A binder for this site on the DnaA N-terminal domain-containing protein from Paracoccaceae has to cope with two kinds of surface at once. One is crowded with arginine and lysine, whose charges are costly to take out of water, and the other exposes aromatic rings among small nonpolar side chains. Every structure here is computed, and every effect on binding is a prediction, not a measurement.

Target sequence: MQSVKPVGVQAASRKYDLLSALAAHGLAGDRATQTRTLRLMALITTRYNWQRDELCVGQREIARLWSCDERTVKREMARLRAAGWLVQKTRGSRGRISTYRLDTLQIAEDTRPCWPLIGEDFVARLGGRPPEPDPAGKVVPLRPAVSLPEEAEGVWGRARAILSEEQPAIFRAWLARLTEVESGQGTLVLSAPSAFCQSYIATHLIQALTAAVRRADPSLARVEVIH

Starting binder, a 92-residue minibinder with four helices: NELLEELIKAMEEFKKASKEGDKKGALDALDEFVDALVDLVEEYEDEPEQLRIIFNQLYPEIFKILAGVKGLEEVAEEADTFNQIAERLENQ

Predicted starting complex, target first:
Amino acid sequence: MQSVKPVGVQAASRKYDLLSALAAHGLAGDRATQTRTLRLMALITTRYNWQRDELCVGQREIARLWSCDERTVKREMARLRAAGWLVQKTRGSRGRISTYRLDTLQIAEDTRPCWPLIGEDFVARLGGRPPEPDPAGKVVPLRPAVSLPEEAEGVWGRARAILSEEQPAIFRAWLARLTEVESGQGTLVLSAPSAFCQSYIATHLIQALTAAVRRADPSLARVEVIH
Amino acid sequence: NELLEELIKAMEEFKKASKEGDKKGALDALDEFVDALVDLVEEYEDEPEQLRIIFNQLYPEIFKILAGVKGLEEVAEEADTFNQIAERLENQ
């Protein structure tokens, strides 16, 4: 299958739309998100080869572009990869540097909550049609935005609201992905996405978690985090 | 393994900076630790059993690092990155 490369007027519009989505996402986020997004935009505008769909640039050159040290470059590149926005095409070795491609679909999905901030015509242009009544719209990642607590039924929904308001960074890092399994007999059971997450919460955060749950429903005495 | 040596080096730098009260140095070392961890996950993408063994050896030190940072909110981004990695490894 031949790759479709952005050329001509429509390609320029797609590039500006990608940058607009990233800018809106960064501005809506915290300082670290804002800086990281701006740095990615700098890479895209100055170094991304759209014909080859690749970014091929060494850490020293990135450090000059970003006006920072190479340790910072390594850190921020790793975070862009962890987010799924940069995908490694080739791993660097002696005499070669790593190459990456943008995952524009993942970037679009992650920035979609911010598209209305840009404008209605932007949403219509990039989204095409309104969300389909079919599951296609439901298969779009429903991952909760860590900056916007999702209102949910029940005790955990109310506790999430308390935690997100009072301790937003800890909530985002550790508690946002907990899901309710059951509640009864004075115990709320929450499922963690990993054994590491479960162990850390149980060891270090269980008191704060339990306090928030008891504020949401005083009839609950305990919280159990499972995996 | 060169990536594992980078991880160990970052852990030692974190401990040293923490003892000296060098907050910026400790946060920089933690960032290097997370970056090396991402590189390790990518290096062993095709060897999930070996990666899981390495992670089991590292879990106690990771717990100590994350538990030892004063002001957990300042390391929320690093913790989030690590939790994304852990989730991927356990779902493979």

The starting design has no dependable modelled position on the target. Changes always refer to binder residues.

Trial 1 makes the changes L7A in helix 1, E32D in helix 2 and Y59Q in helix 3, with no earlier contacts to go on. The result is a far better predicted binder, and all three are carried forward. D32 forms a salt bridge with the target's K74, Q59 lies against its F196, and A7 has no lasting contact. Smaller side chains may let the helices settle onto the surface, but the credit cannot be divided.

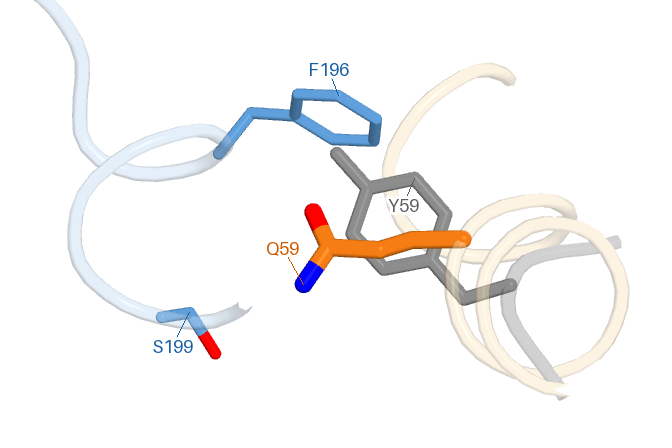
Y59Q beside the target's F196 and S199, with the old side chain gray, the new one orange and target residues blue, as in all close-ups. Dashes in these pictures mark polar contacts in a single prediction; the discussion ignores those that don't recur across predictions.

Trial 2 combines A76G and E87M in helix 4. A76 grazes the target's A169, R172 and A173, while E87 pairs with its R177 and rests on P193. This variant is a poorer predicted binder and is dropped. M87 keeps the proline contact but loses the salt bridge, G76 only brushes A173, and helix 2 loses contacts too. The missing charge or a helix loosened by glycine could be responsible.

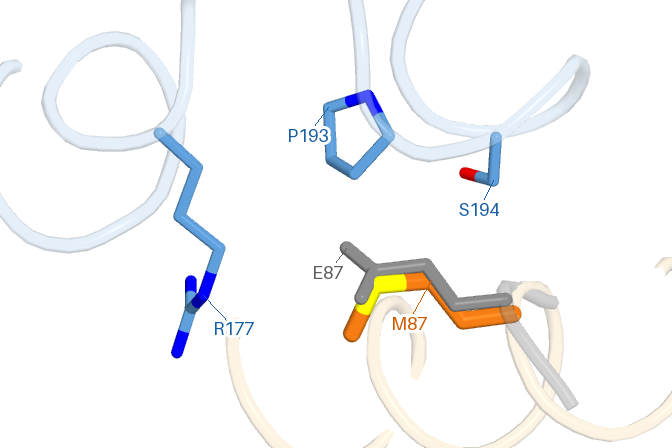
E87M with the target's R177, P193 and S194.

In trial 3 the changes are D28A, L66Y and R88N. D28 pairs with the target's R71, L66 lies against its W174 and Y200, and R88 hydrogen-bonds to the backbone of its A82. Together they give a far poorer predicted binder, with no reliable placement. Two polar links are at stake and a larger ring goes into an aromatic patch, so the cause remains open.

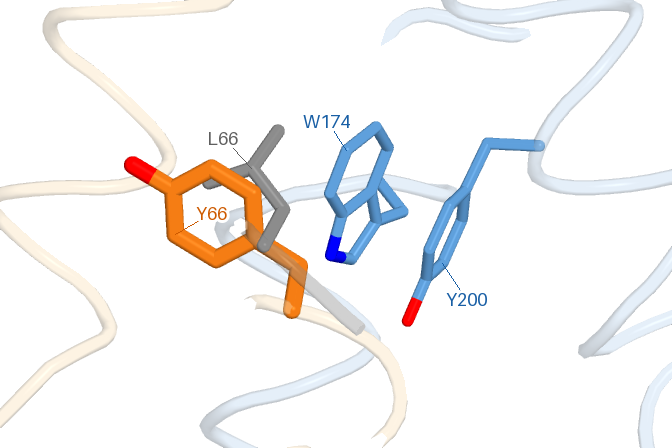
L66Y with the target's W174 and Y200.

Trial 4 pairs A29R with N83D. A29 has no lasting contact, whereas N83, in helix 4, hydrogen-bonds to the backbone of the target's A173 and nestles against W174, R177 and F196. The variant is a much poorer predicted binder, and its docking is uncertain. Aspartate has asparagine's shape but cannot donate a hydrogen bond, and it would put a charge among the rings. The added arginine may also be unwelcome near so basic a target.

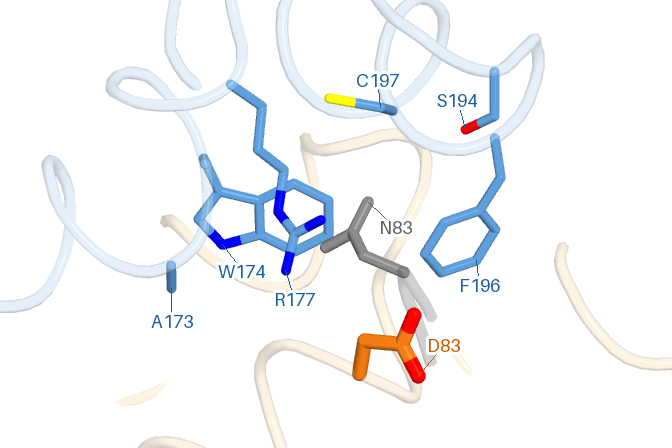
N83D, overlaid on the earlier design's pose, with the target's A173, W174, R177 and F196.

Trial 5 tries D28E, A67E and N83F. D28 holds the target's R71, A67 sits against its H204, and N83 bonds to its A173 backbone. Again the outcome is a far poorer predicted binder, without a settled position. Phenylalanine cannot make the hydrogen bond and may be too large for the space, though either glutamate could contribute.

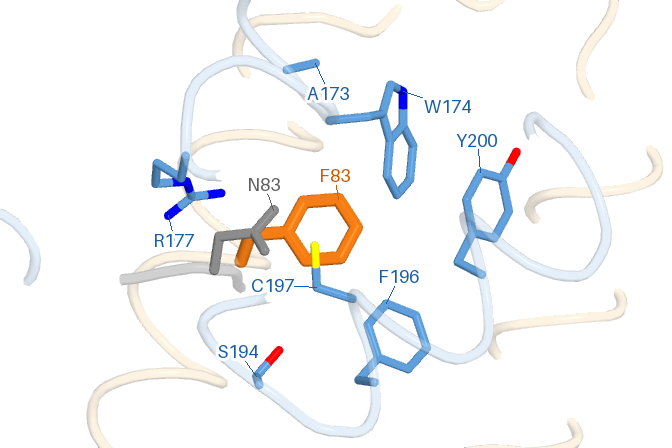
N83F with the target's A173, W174, R177, F196 and Y200.

Trial 6 makes A86E and E90N near the end of helix 4. A86 rests on the target's F196, and E90 lies along its S194 and H227, hydrogen-bonding to H227 and the A195 backbone. The pair yields a far poorer predicted binder that the model cannot place with confidence. Glutamate probably suits the phenyl ring less well than a methyl group does, and asparagine may be too short to reach E90's partners.

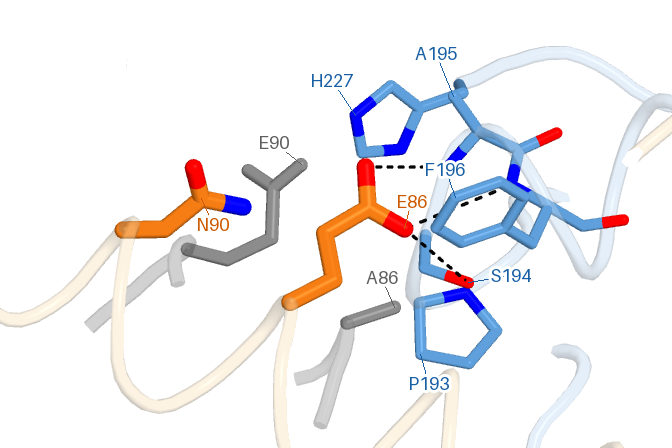
A86E and E90N with the target's S194, A195, F196 and H227.

Trial 7 changes only A79, which sits against the target's W174, to give A79R. This alone makes a much poorer predicted binder and leaves the docking undefined. The likely reason is that a long, charged side chain cannot fit where a methyl group meets the tryptophan.

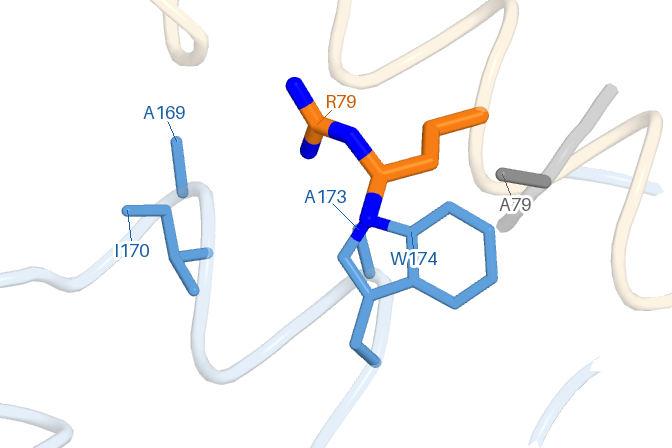
A79R with the target's A169, I170, A173 and W174.

Trial 8 is another single change, E77K, at a helix 4 residue that only skims the target's R79 and R172. The lysine variant is a far poorer predicted binder, with no trustworthy pose. Such light contacts hardly explain the loss, but charge acts at a distance, and the reversal probably turns attraction to these arginines into repulsion.

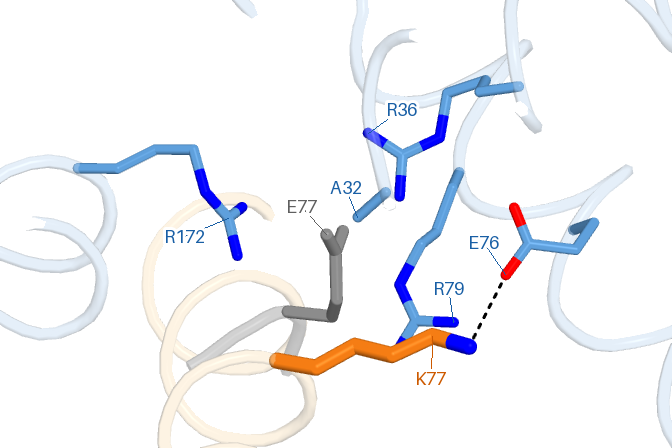
E77K with the target's R36, E76, R79 and R172.

Trial 9 brings together V38E, Q59H and E87D. V38 lies against the target's R81 and A82, Q59 against its F196, and E87 bridges to its R177. What emerges is a far poorer predicted binder whose position is unresolved. Aspartate keeps the charge at 87 but may lack the reach, and the other two changes alter close packing, so none can be singled out.

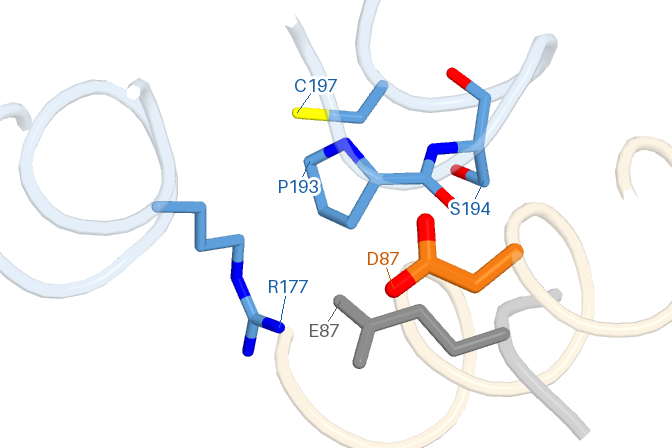
E87D, overlaid on the earlier design's pose, with the target's R177, P193 and S194.

Trial 10 makes L27E and D39Q in helix 2. L27 has no regular partner, and D39 forms salt bridges with the target's R81 and R91. The variant is a better predicted binder and becomes the best design so far. E27 has no steady contact either, Q39 just grazes R81, and the binder's D80 gains a backbone hydrogen bond with the target's R177. These contacts do not readily explain the gain, though they suggest that D39's salt bridges are dispensable.

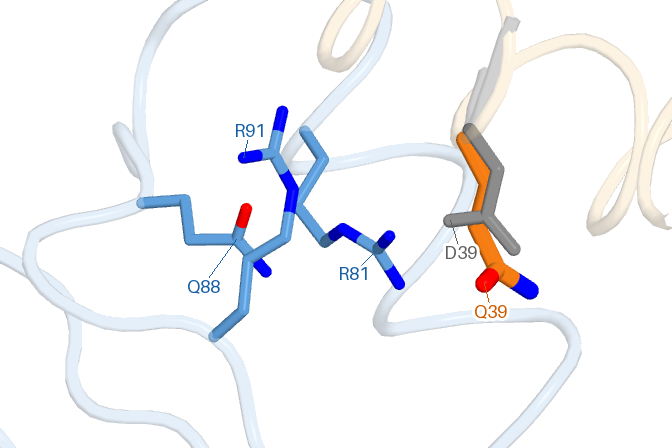
D39Q with the target's R81, Q88 and R91.

Trial 11 restores two starting residues through E27L and Q59Y. E27 has no steady partner, and Q59 lies on the target's F196. Going back gives a far poorer predicted binder. L27 now touches the target's R71 and Y59 still meets F196, but the binder's F55 loses that ring, and contacts made by V38 and D80 disappear. Tyrosine may crowd its neighbors, although the lost charge at 27 could matter as well.

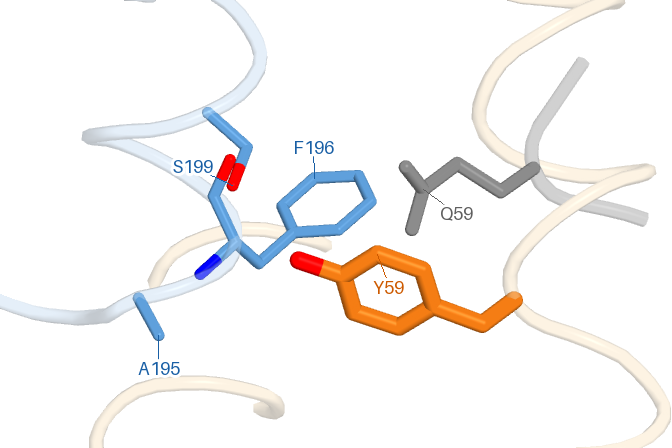
Q59Y with the target's A195, F196 and S199.

Trial 12 applies A76M, E78Y and A86N, all in helix 4. A76 rests on the target's A169, E78 pairs with its R79, and A86 touches its F196. This is a much poorer predicted binder than the best design so far. M76 spreads over the target's A169, I170 and A173, but Y78 merely brushes R75 and R79, and N86 only skims S194 and F196. The extra packing seems not to make up for a lost salt bridge and a looser fit at the ring.

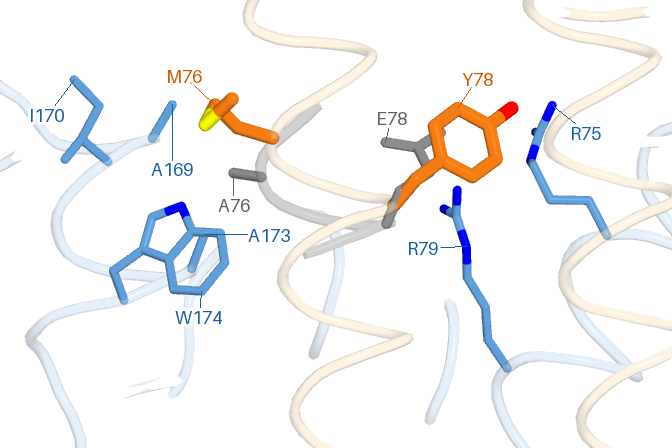
A76M and E78Y with the target's R75, R79, A169, I170 and A173.

Trial 13 introduces D28Y and D32W. Both aspartates form salt bridges with the target's R71, and D32 also reaches its K74. The aromatic version is a poorer predicted binder. Neither ring finds a lasting contact, and the binder's D31 and D35 lose contacts too, which suggests that this face of helix 2 is held mainly by charge.

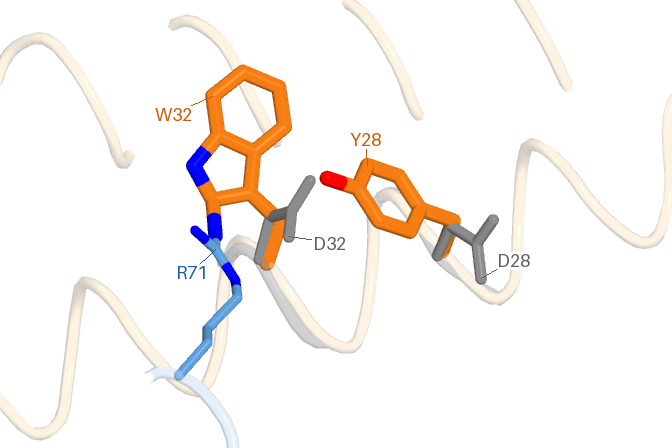
D28Y and D32W near the target's R71, with the old binder overlaid on the new pose.

Trial 14 tests K24R, where the binder's lysine lies close to the like charge of the target's R71. The variant is neither a better nor a poorer predicted binder to any clear degree, and K24 stays. R24 barely meets R71, and D80 loses its backbone hydrogen bond with the target's R177. Swapping one positive side chain for another presumably changes little here.

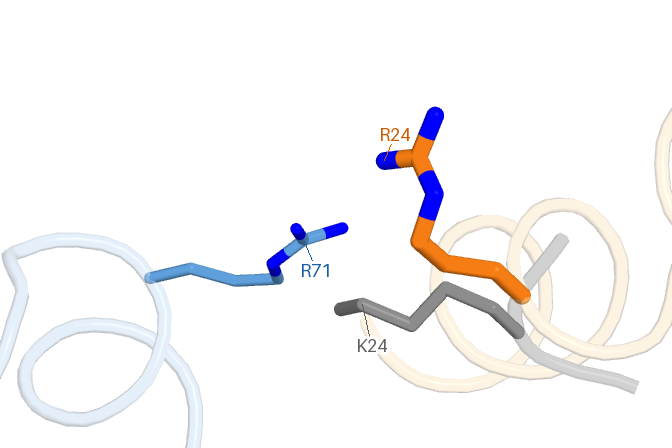
K24R with the target's R71.

Trial 15 makes Q84I in helix 4, where the glutamine touches the target's A83. Isoleucine gives a better predicted binder and is carried forward. I84 covers the target's R79, A82 and A83, probably because a branched hydrocarbon suits alanine methyls and the nonpolar stem of an arginine. Elsewhere, the binder's E6 gains a salt bridge with the target's R91, and E27 takes over from D28 as a partner of R71.

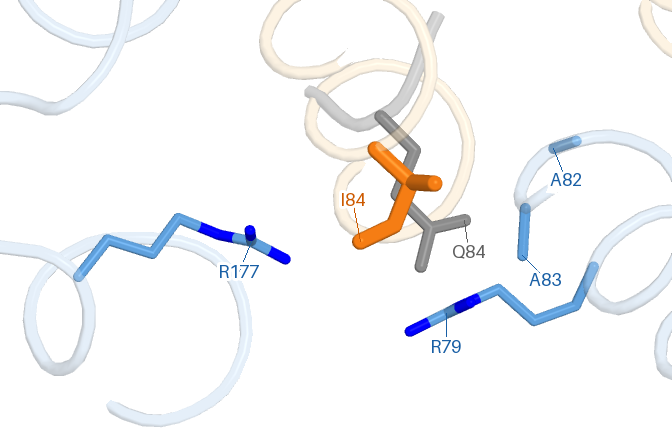
Q84I with the target's R79, A82, A83 and R177.

Trial 16 combines K19Q, D35E and N83A. K19 has no steady contact, D35 pairs with the target's R81, and N83 bonds to its A173 backbone. The combination is a far poorer predicted binder. Q19 remains without a partner and E35 keeps the salt bridge while also touching K74, but A83 loses the hydrogen bond and only grazes its surroundings. That makes position 83 the likeliest cause, though it is not tested alone.

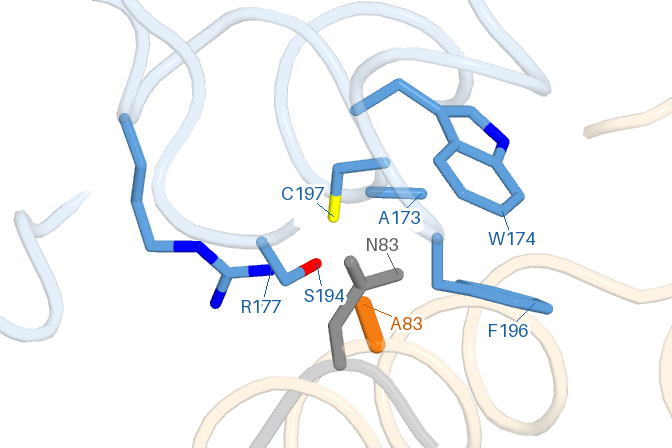
N83A with the target's A173, W174, R177 and F196.

Trial 17 makes E77R and N83P. E77 by now forms salt bridges with the target's R36 and R172 and lies against R75, while N83 retains its hydrogen bond and packing. A far poorer predicted binder results, with no dependable placement. Arginine repeats the charge reversal of E77K, and proline both removes the side-chain amide and tends to break a helix. Either might be enough.

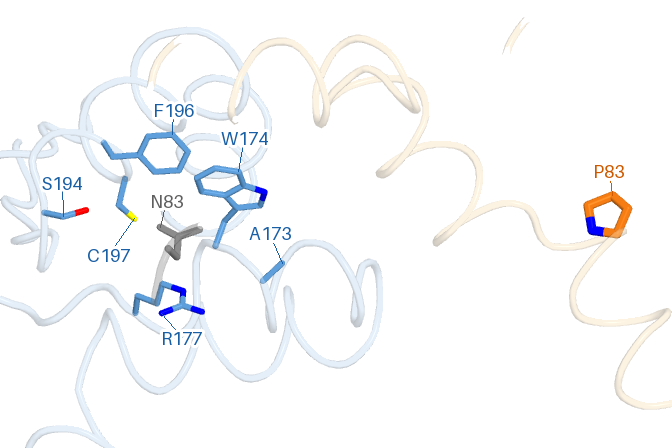
N83P, overlaid on the earlier design's pose, with the target's A173, W174, R177 and F196.

Trial 18 tries A67K and A76I. A67 lightly touches the target's Y200 and H204, and A76 its A169 and A173. The variant proves a much poorer predicted binder. Neither new side chain holds a contact, and the binder's L72 and E42 lose theirs with the target's I170 and Q88. The larger residues may push the binder out of position.

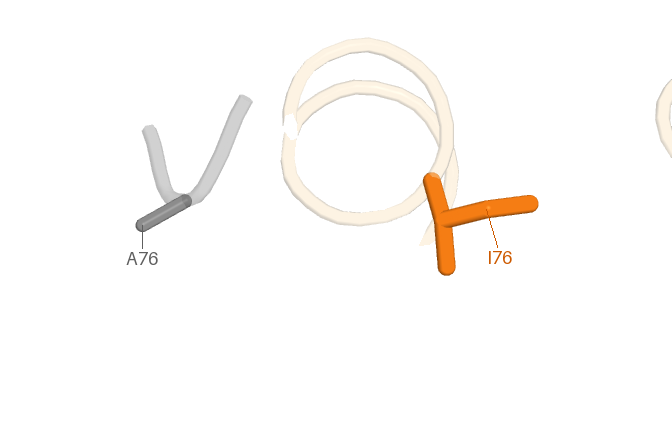
A76I, with the old binder overlaid on the new pose and no target residue near enough to be drawn.

The best design overall comes from trial 15 and carries L7A, L27E, E32D, D39Q, Y59Q and Q84I. It is a far better predicted binder than the start, with a confidently modelled interface.

Final sequence: NELLEEAIKAMEEFKKASKEGDKKGAEDALDDFVDALVQLVEEYEDEPEQLRIIFNQLQPEIFKILAGVKGLEEVAEEADTFNIIAERLENQ

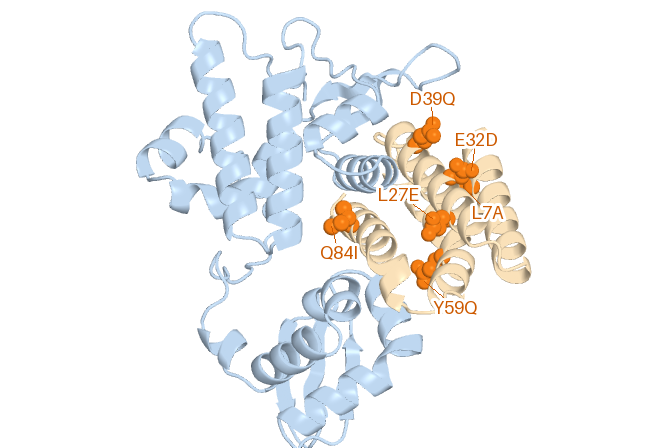
The whole final complex, with the target pale blue, the binder pale orange and the side chains that differ from the start as orange spheres.

The predictions favor a binder that meets the target's basic surface with acidic side chains. In helix 2, the binder's E27 and D31 pair with the target's R71, and D35 and E42 with its R81. In helix 4, E77, E78, D80 and E87 engage the target's R36, R71, R75, R79, R172 and R177. Not every nearby position needs an acid, since a neutral glutamine serves at 39.

Over the target's W174, F196 and Y200, the predictions favor close, mostly nonpolar packing from the binder's F55, I62, F63, L66 and F82, with glutamine at 59 and small alanines at 79 and 86. They favor asparagine at 83, which fits among the rings while bonding to the target's A173 backbone, isoleucine at 84 against the target's A82 and A83, and glutamate at 90 for hydrogen bonds to its A195 and H227.

The clearest things to avoid, each predicted from a single change, are lysine at 77 and arginine at 79. Variants with several changes also argue, less firmly, against replacing N83 or E87, enlarging the alanines at 67, 76 and 86, and trading the acids at 28, 32 and 78 for aromatic rings.